# A nanobody against a CopZ zinc binding domain

Let's begin with a phenylalanine. It sits on a strand of our target, a CopZ zinc binding domain-containing protein from Bacillales, among tyrosines, threonines and charged residues. We take a nanobody and alter it step by step, always building on the running best. Nothing here comes from an assay: the structures and every effect on binding are a model's predictions.

Here is the target: MKIITLKSMLKPSVLDSLNPSLTHYFYSTKDCDVVYFDTEKKLYLKSEVKVSVHQKDDSSTVPVCYCFSWTKEKIKKYEEQELSPKPLEHIRVNVKADRCGCEVNNPQGSCCMGYVTKYIKSF

Here is the starting nanobody: QVQLQESGGGLVQAGGSLRLTCALSERTSSIDVVGWFRQPPGKEREFVASLFWRNGGTHYTDSVKGRFTISRDNAENTLYLQMNSLKTEDTAVYYCAALRVVRTSRPTLEDYWGQGTQVTVSS

Co-folded model of the target and the binder:
Amino acid sequence: MKIITLKSMLKPSVLDSLNPSLTHYFYSTKDCDVVYFDTEKKLYLKSEVKVSVHQKDDSSTVPVCYCFSWTKEKIKKYEEQELSPKPLEHIRVNVKADRCGCEVNNPQGSCCMGYVTKYIKSF
Amino acid sequence: QVQLQESGGGLVQAGGSLRLTCALSERTSSIDVVGWFRQPPGKEREFVASLFWRNGGTHYTDSVKGRFTISRDNAENTLYLQMNSLKTEDTAVYYCAALRVVRTSRPTLEDYWGQGTQVTVSS
Repeated sequence: MKIITLKSMLKPSVLDSLNPSLTHYFYSTKDCDVVYFDTEKKLYLKSEVKVSVHQKDDSSTVPVCYCFSWTKEKIKKYEEQELSPKPLEHIRVNVKADRCGCEVNNPQGSCCMGYVTKYIKSF
Repeated sequence: QVQLQESGGGLVQAGGSLRLTCALSERTSSIDVVGWFRQPPGKEREFVASLFWRNGGTHYTDSVKGRFTISRDNAENTLYLQMNSLKTEDTAVYYCAALRVVRTSRPTLEDYWGQGTQVTVSS
């Protein structure tokens, strides 16, 4: 994952321990507090990240699309009540318009569309 | 305990290709990340490429992007590094490595390393 994601997501209190020359990984496993680790075994826990990480927190109010502020709760509401804009259409249009800042807004540093698609299909 | 064994190194002319192989001693349920590192003559060991074992996600250092490809064979429990368009600066001992998050109340990382295989690129 890109170093800009770590610089953007980590709390200022831990930035002085970041080694920007190392490779960093996002650890998605739910039952573990580890969010990032590097190739020299430095760990970063969810308590050291500026935002709630949706892979670690099942709350329906945590964003699953951070760039455009879609939570599970909001997605479910819009799908069930047939509100506009439709969640996936809104995300897709804005990604095509190059408005997405996933690298600096999403703790995973990547596009949310796959997760949101899977979540909507689970209804 | 994971044991790793590299093979496929050797002498090759610049512009040539090599394929490195890493055999892992056990199935990947305990391994989170696998990858390749290299140690050029007189330099510290540096990251080359990595792969998330469970989802296949890959990362590369900038100097090898487009030339090197990391991949795996799940049936053979094997990691590969295909090296194309080799340059003299790619000369190094190449190491296969695996990383595992130890999931306890105080998580740690464990790393496992092969013995290395020499790659020499002649002009």

Numbering runs sequentially along each chain and follows no antibody scheme. The starting design, our first running best, cannot be placed on the target with confidence.

## The CDR3 leucines

We first change leucine 99 to glutamine, in the binder's CDR3. Binding-wise, the variant is predicted to be impaired. A hydrophobic side chain becomes a polar amide, but neither design has a reliable pose, so contacts cannot explain the result. We keep the starting design.

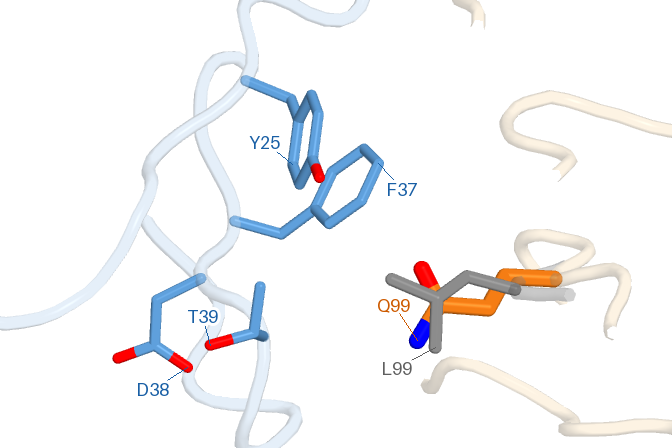
Leucine 99 to glutamine, with the old side chain gray, the new one orange, and target Tyr25, Phe37, Asp38 and Thr39 blue. These views use one predicted model apiece and draw its polar contacts as dashes; the text goes by what most predictions agree on, which may be fewer bonds.

Further along CDR3, we change leucine 109 to glutamate. Relative to the running best, this is expected to be detrimental to binding. It adds a negative charge, though with both placements uncertain we cannot say what that charge meets. The leucine stays.

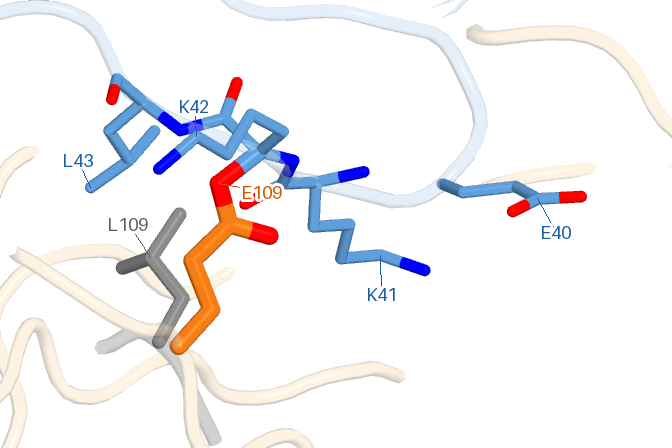
Leucine 109 to glutamate beside target Glu40, Lys41, Lys42 and Leu43, with the old binder laid onto the new pose.

## CDR2 and CDR1

Now change phenylalanine 52 to tryptophan, in CDR2, and the nanobody ends up a far stronger binder in the prediction. With phenylalanine there is no settled pose, whereas Trp52 lies against target Tyr25, Phe26, Tyr27 and Phe37. The larger indole ring plausibly covers enough of this aromatic patch to anchor the binder. This becomes the running best.

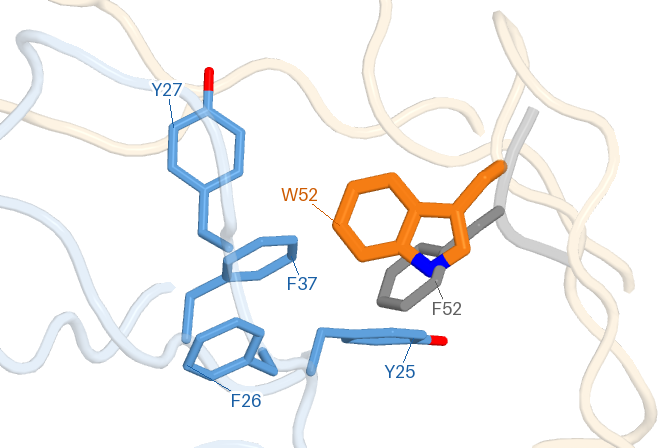
Phenylalanine 52 to tryptophan, with target Tyr25, Phe26, Tyr27 and Phe37.

In CDR1, we change aspartate 32 to lysine. What this does to predicted binding is reduce it sharply. Asp32 rests against target Tyr27, and with lysine the binder loses its defined placement. A longer side chain of opposite charge may fit poorly beside that ring. We keep aspartate.

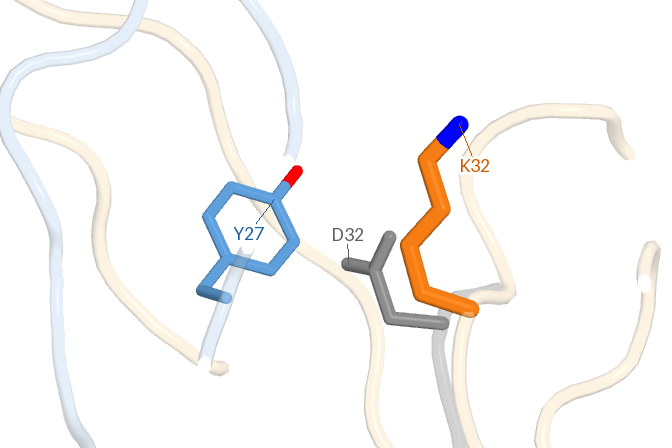
Aspartate 32 to lysine near target Tyr27, with the variant laid onto the earlier pose.

## Across the binding loops

Next come two CDR3 changes together, arginine 103 to serine and proline 107 to arginine. In computed binding, this variant is severely impaired. In the running best, Arg103 meets target Thr29 and Cys32, while Pro107 sits against target Val34. The variant has no dependable pose. Serine may lack the reach, or the loop may need proline's stiffness, but we cannot separate the two effects. Neither change is kept.

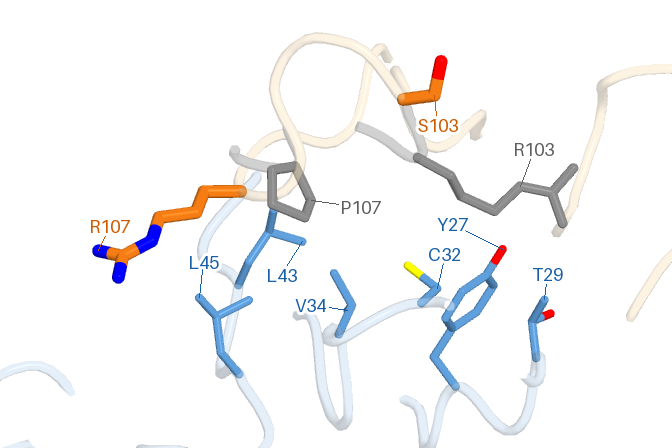
Arginine 103 to serine and proline 107 to arginine, overlaid on the earlier pose near target Tyr27, Thr29, Cys32 and Val34.

We then pair histidine 59 to asparagine, in CDR2, with leucine 109 to lysine, in CDR3. The pair is predicted to be highly detrimental to binding. His59 only grazes target Met1 and Thr23, whereas Leu109 nestles against target Phe37, Lys41 and Leu43. After the changes, the placement is uncertain. Putting one lysine beside another looks suspect, although this step does not isolate it. We set both changes aside.

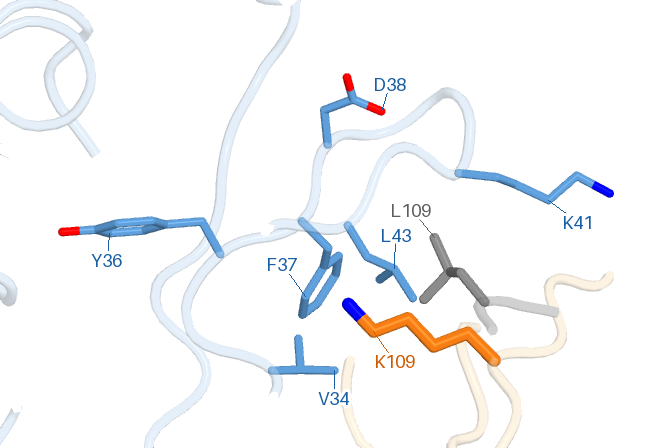
Leucine 109 to lysine, overlaid on the earlier pose near target Phe37, Asp38, Lys41 and Leu43.

Change aspartate 32 to glutamate in CDR1, along with arginine 54 to tyrosine in CDR2, and the modelled binder ends up far weaker. Asp32 leans on target Tyr27 and Arg54 just brushes target Thr29, but the variant finds no clear position. Glutamate keeps the charge and lengthens the side chain, so length may matter, as it may with lysine. The new tyrosine could equally be responsible. The running best stands.

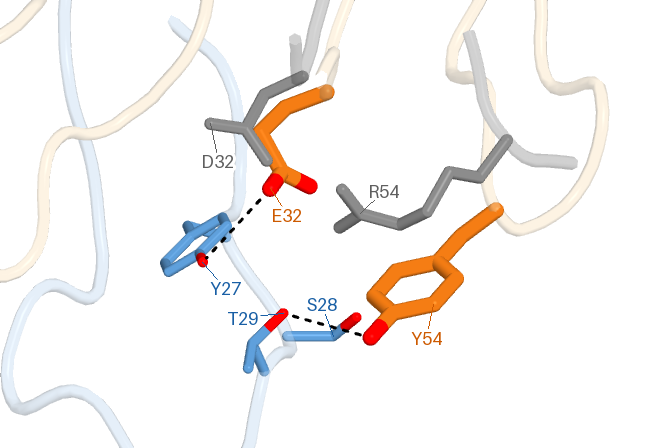
Aspartate 32 to glutamate and arginine 54 to tyrosine, with target Tyr27, Ser28 and Thr29.

## Around target Lys41

We return to leucine 109 to glutamate, now with Trp52 in the binder. Its effect on predicted binding is a large reduction. Leucine's contacts with target Phe37, Lys41 and Leu43 give way to an unresolved pose. You might expect glutamate to pair with the lysine, but the cost of burying a carboxylate among hydrophobic groups probably outweighs that attraction. We keep leucine.

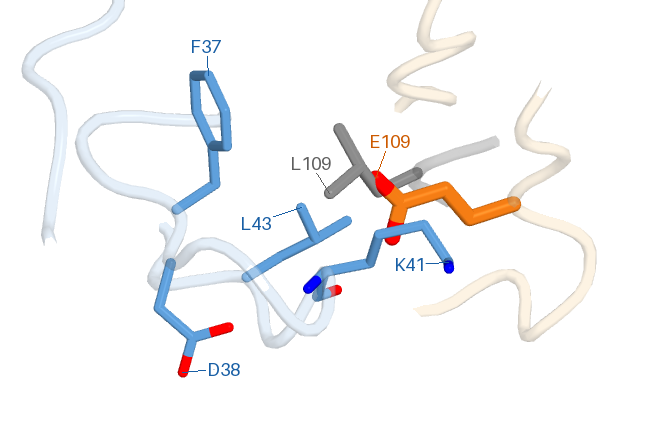
Leucine 109 to glutamate, with target Phe37, Asp38, Lys41 and Leu43.

At the same position, we change leucine 109 to glycine. Binding-wise, the variant is computed to be greatly impaired. The side chain that meets target Phe37, Lys41 and Leu43 is gone, and so is any trustworthy placement. Glycine adds no charge, which suggests that the packing itself matters, though a looser loop may contribute. Leucine stays again.

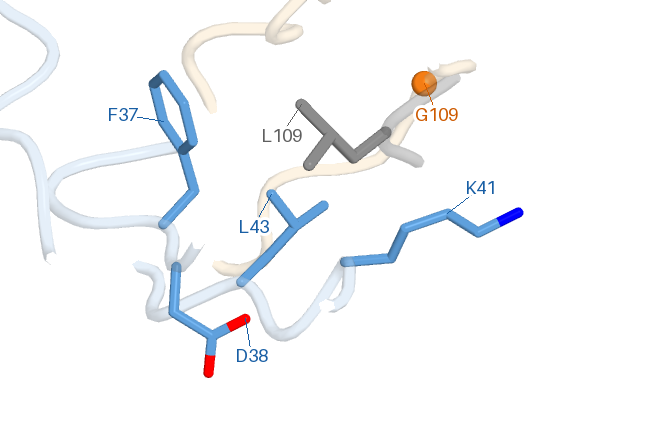
Leucine 109 to glycine, overlaid on the earlier pose with target Phe37, Asp38, Lys41 and Leu43.

Nearby in CDR3, we change aspartate 111 to serine. Relative to the running best, this is expected to be beneficial for binding. Asp111 presses against target Lys41 and forms a salt bridge with it, while serine hardly reaches that residue. So the gain comes despite a lost contact. Perhaps the salt bridge does not repay the cost of stripping water from aspartate, or the target's acidic Asp38 and Glu40 disfavor another negative charge. We carry Ser111 forward.

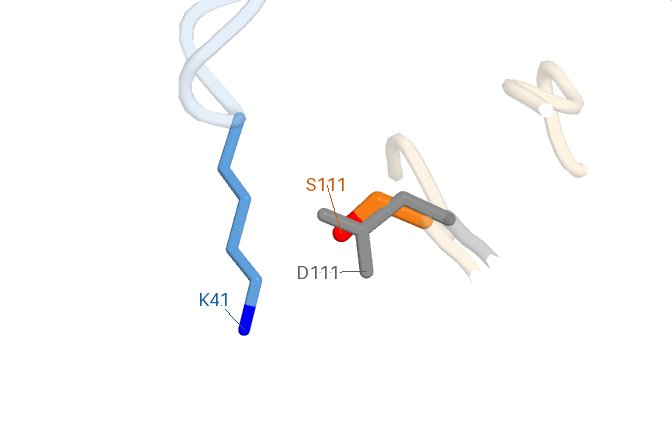
Aspartate 111 to serine, with target Lys41.

## Around target Thr39

On this background, change leucine 99 to glutamine, and the nanobody ends up a much weaker predicted binder. Leu99 contacts target Tyr25, Phe37 and Thr39, and the glutamine variant cannot be placed reliably. In this setting, an amide seems a poor substitute for leucine's hydrophobic surface. The running best is unchanged.

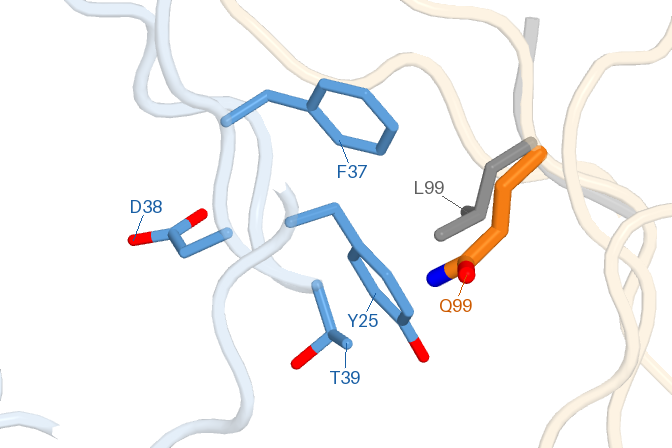
Leucine 99 to glutamine, overlaid on the earlier pose with target Tyr25, Phe37, Asp38 and Thr39.

Now we combine serine 29 to leucine, in CDR1, with leucine 99 to glutamine. What the pair does to modelled binding is improve it. Gln99 keeps leucine's contacts with target Phe37 and Thr39 but leaves Tyr25. Elsewhere, binder Ser111 gains a hydrogen bond to the backbone of target Thr39 and packing against Glu40, and the binder's own framework Phe37 meets target Thr23. In exchange, binder Phe47, Trp52 and Leu109 let go of target Thr23, Phe26 and Leu43, respectively.

Only Leu29 separates this variant from the previous one, so it makes the difference when Gln99 is present. Yet neither serine nor leucine at that position holds a consistent contact with the target. The effect may be indirect, perhaps through loop shape, and we do not know what Leu29 does without Gln99. Both changes go forward.

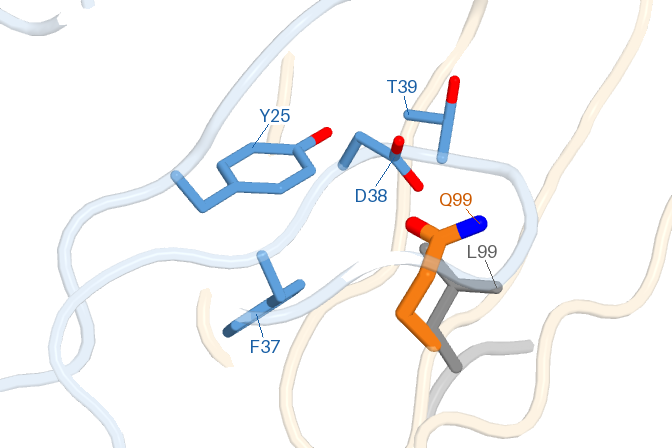
Leucine 99 to glutamine, with target Tyr25, Phe37, Asp38 and Thr39.

Back in CDR3, we change serine 111 to glycine. In predicted binding, the variant is impaired. Ser111 hydrogen bonds to the backbone of target Thr39 and Glu40 and rests against Glu40, whereas glycine makes no lasting contact. The binder's framework Trp113 also loses its hydrogen bond and packing with target Thr39. Binder Phe47 regains target Thr23, and Gln99 bonds to the backbone of target Asp38, but these apparently do not compensate. A small polar side chain seems to help hold this target loop, so serine stays.

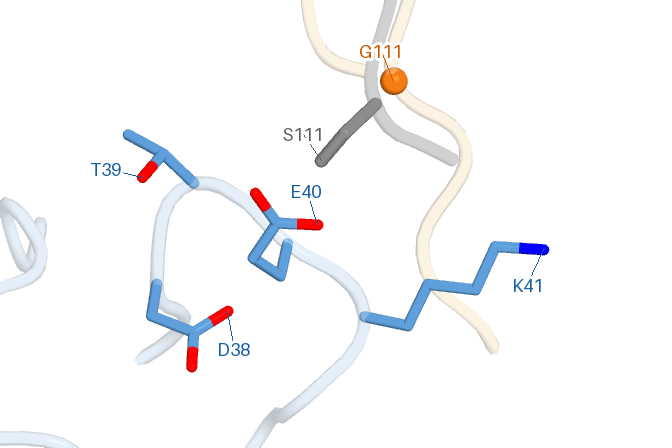
Serine 111 to glycine, with target Asp38, Thr39, Glu40 and Lys41.

## CDR3 against target Phe37

We change leucine 109 to tyrosine. This is predicted to be strongly detrimental to binding. In the running best, Leu109 lies against target Phe37 and Lys41, and with tyrosine the pose becomes doubtful. The rigid ring may be too bulky for that space, or its hydroxyl may lack a partner. We retain leucine.

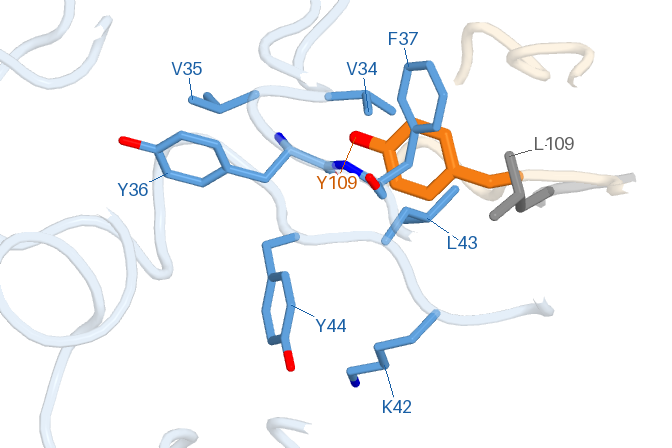
Leucine 109 to tyrosine, overlaid on the earlier pose near target Val34, Tyr36, Phe37 and Leu43.

Change leucine 109 to phenylalanine instead, and the computed binder ends up far weaker. Again, the packing against target Phe37 and Lys41 gives way to no convincing placement. Phenylalanine is hydrophobic and has no hydroxyl, so shape is the likelier problem for both rings. The site appears to suit a branched aliphatic side chain, and leucine stays.

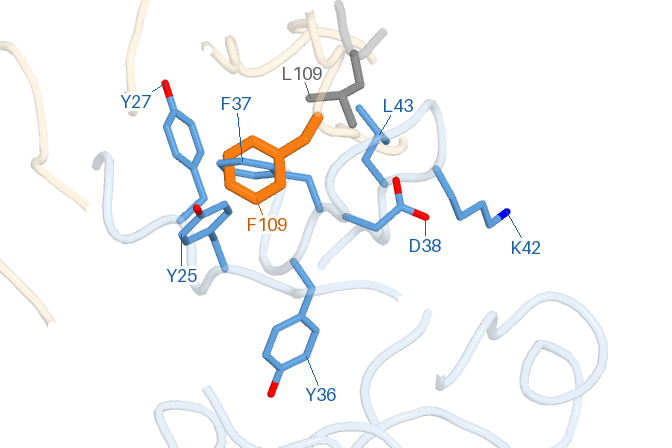
Leucine 109 to phenylalanine, overlaid on the earlier pose near target Tyr36, Phe37, Asp38 and Leu43.

Elsewhere in CDR3, we change glutamine 99 to tyrosine. What this does to predicted binding is reduce it. Gln99 touches target Phe37 and Thr39. Tyrosine stays against Thr39 and bonds to its backbone, but loses Phe37. Binder Ser50 gains a hydrogen bond to target Tyr25, while Ser111 loses its bonds to the backbone of target Thr39 and Glu40, and binder Phe37 leaves target Thr23. The larger ring may win its own bond by displacing its neighbors. We keep glutamine.

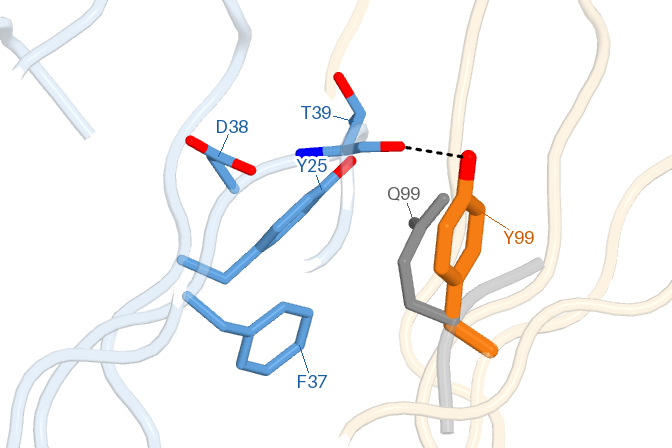
Glutamine 99 to tyrosine, with target Tyr25, Phe37, Asp38 and Thr39.

## The whole interface

The overall best design carries serine 29 to leucine, phenylalanine 52 to tryptophan, leucine 99 to glutamine and aspartate 111 to serine. It is predicted to bind far better than the start, and its interface is modelled with confidence.

Here is its sequence: QVQLQESGGGLVQAGGSLRLTCALSERTLSIDVVGWFRQPPGKEREFVASLWWRNGGTHYTDSVKGRFTISRDNAENTLYLQMNSLKTEDTAVYYCAAQRVVRTSRPTLESYWGQGTQVTVSS

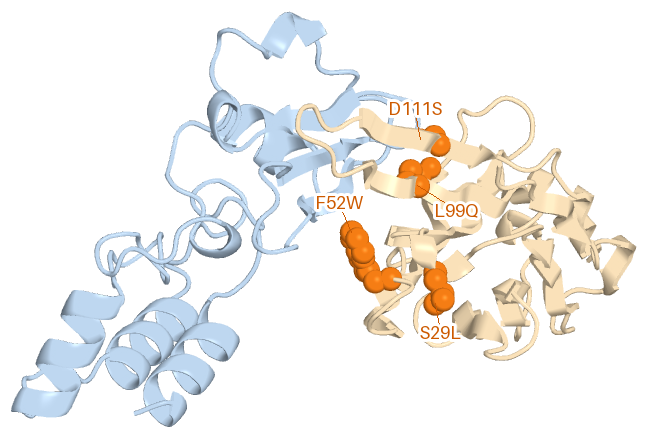
The whole final complex, with the target pale blue, the binder pale orange, and side chains that differ from the start as orange spheres.

So what does this target want? The predictions favor covering its aromatic Tyr25, Tyr27 and Phe37 with a tryptophan at binder position 52, supported by binder Val33, Ser50 and Val101. They favor keeping binder Asp32 and Arg103, which hydrogen bond to target Tyr27, and Pro107 against target Val34, although the evidence for Arg103 and Pro107 comes only from a joint change.

Along the target's Thr39 and Glu40, they favor hydrogen bonds to the backbone, made by a small, neutral serine at binder position 111 and by framework Trp113. Glutamine suits binder position 99 only in the company of Leu29. Against target Phe37 and Lys41, they favor the medium-sized, hydrophobic leucine at binder position 109.

As for what to avoid in the binder, the predictions argue against charge, glycine or an aromatic ring at 109, lysine at 32, tyrosine at 99, and aspartate or glycine in place of serine at 111.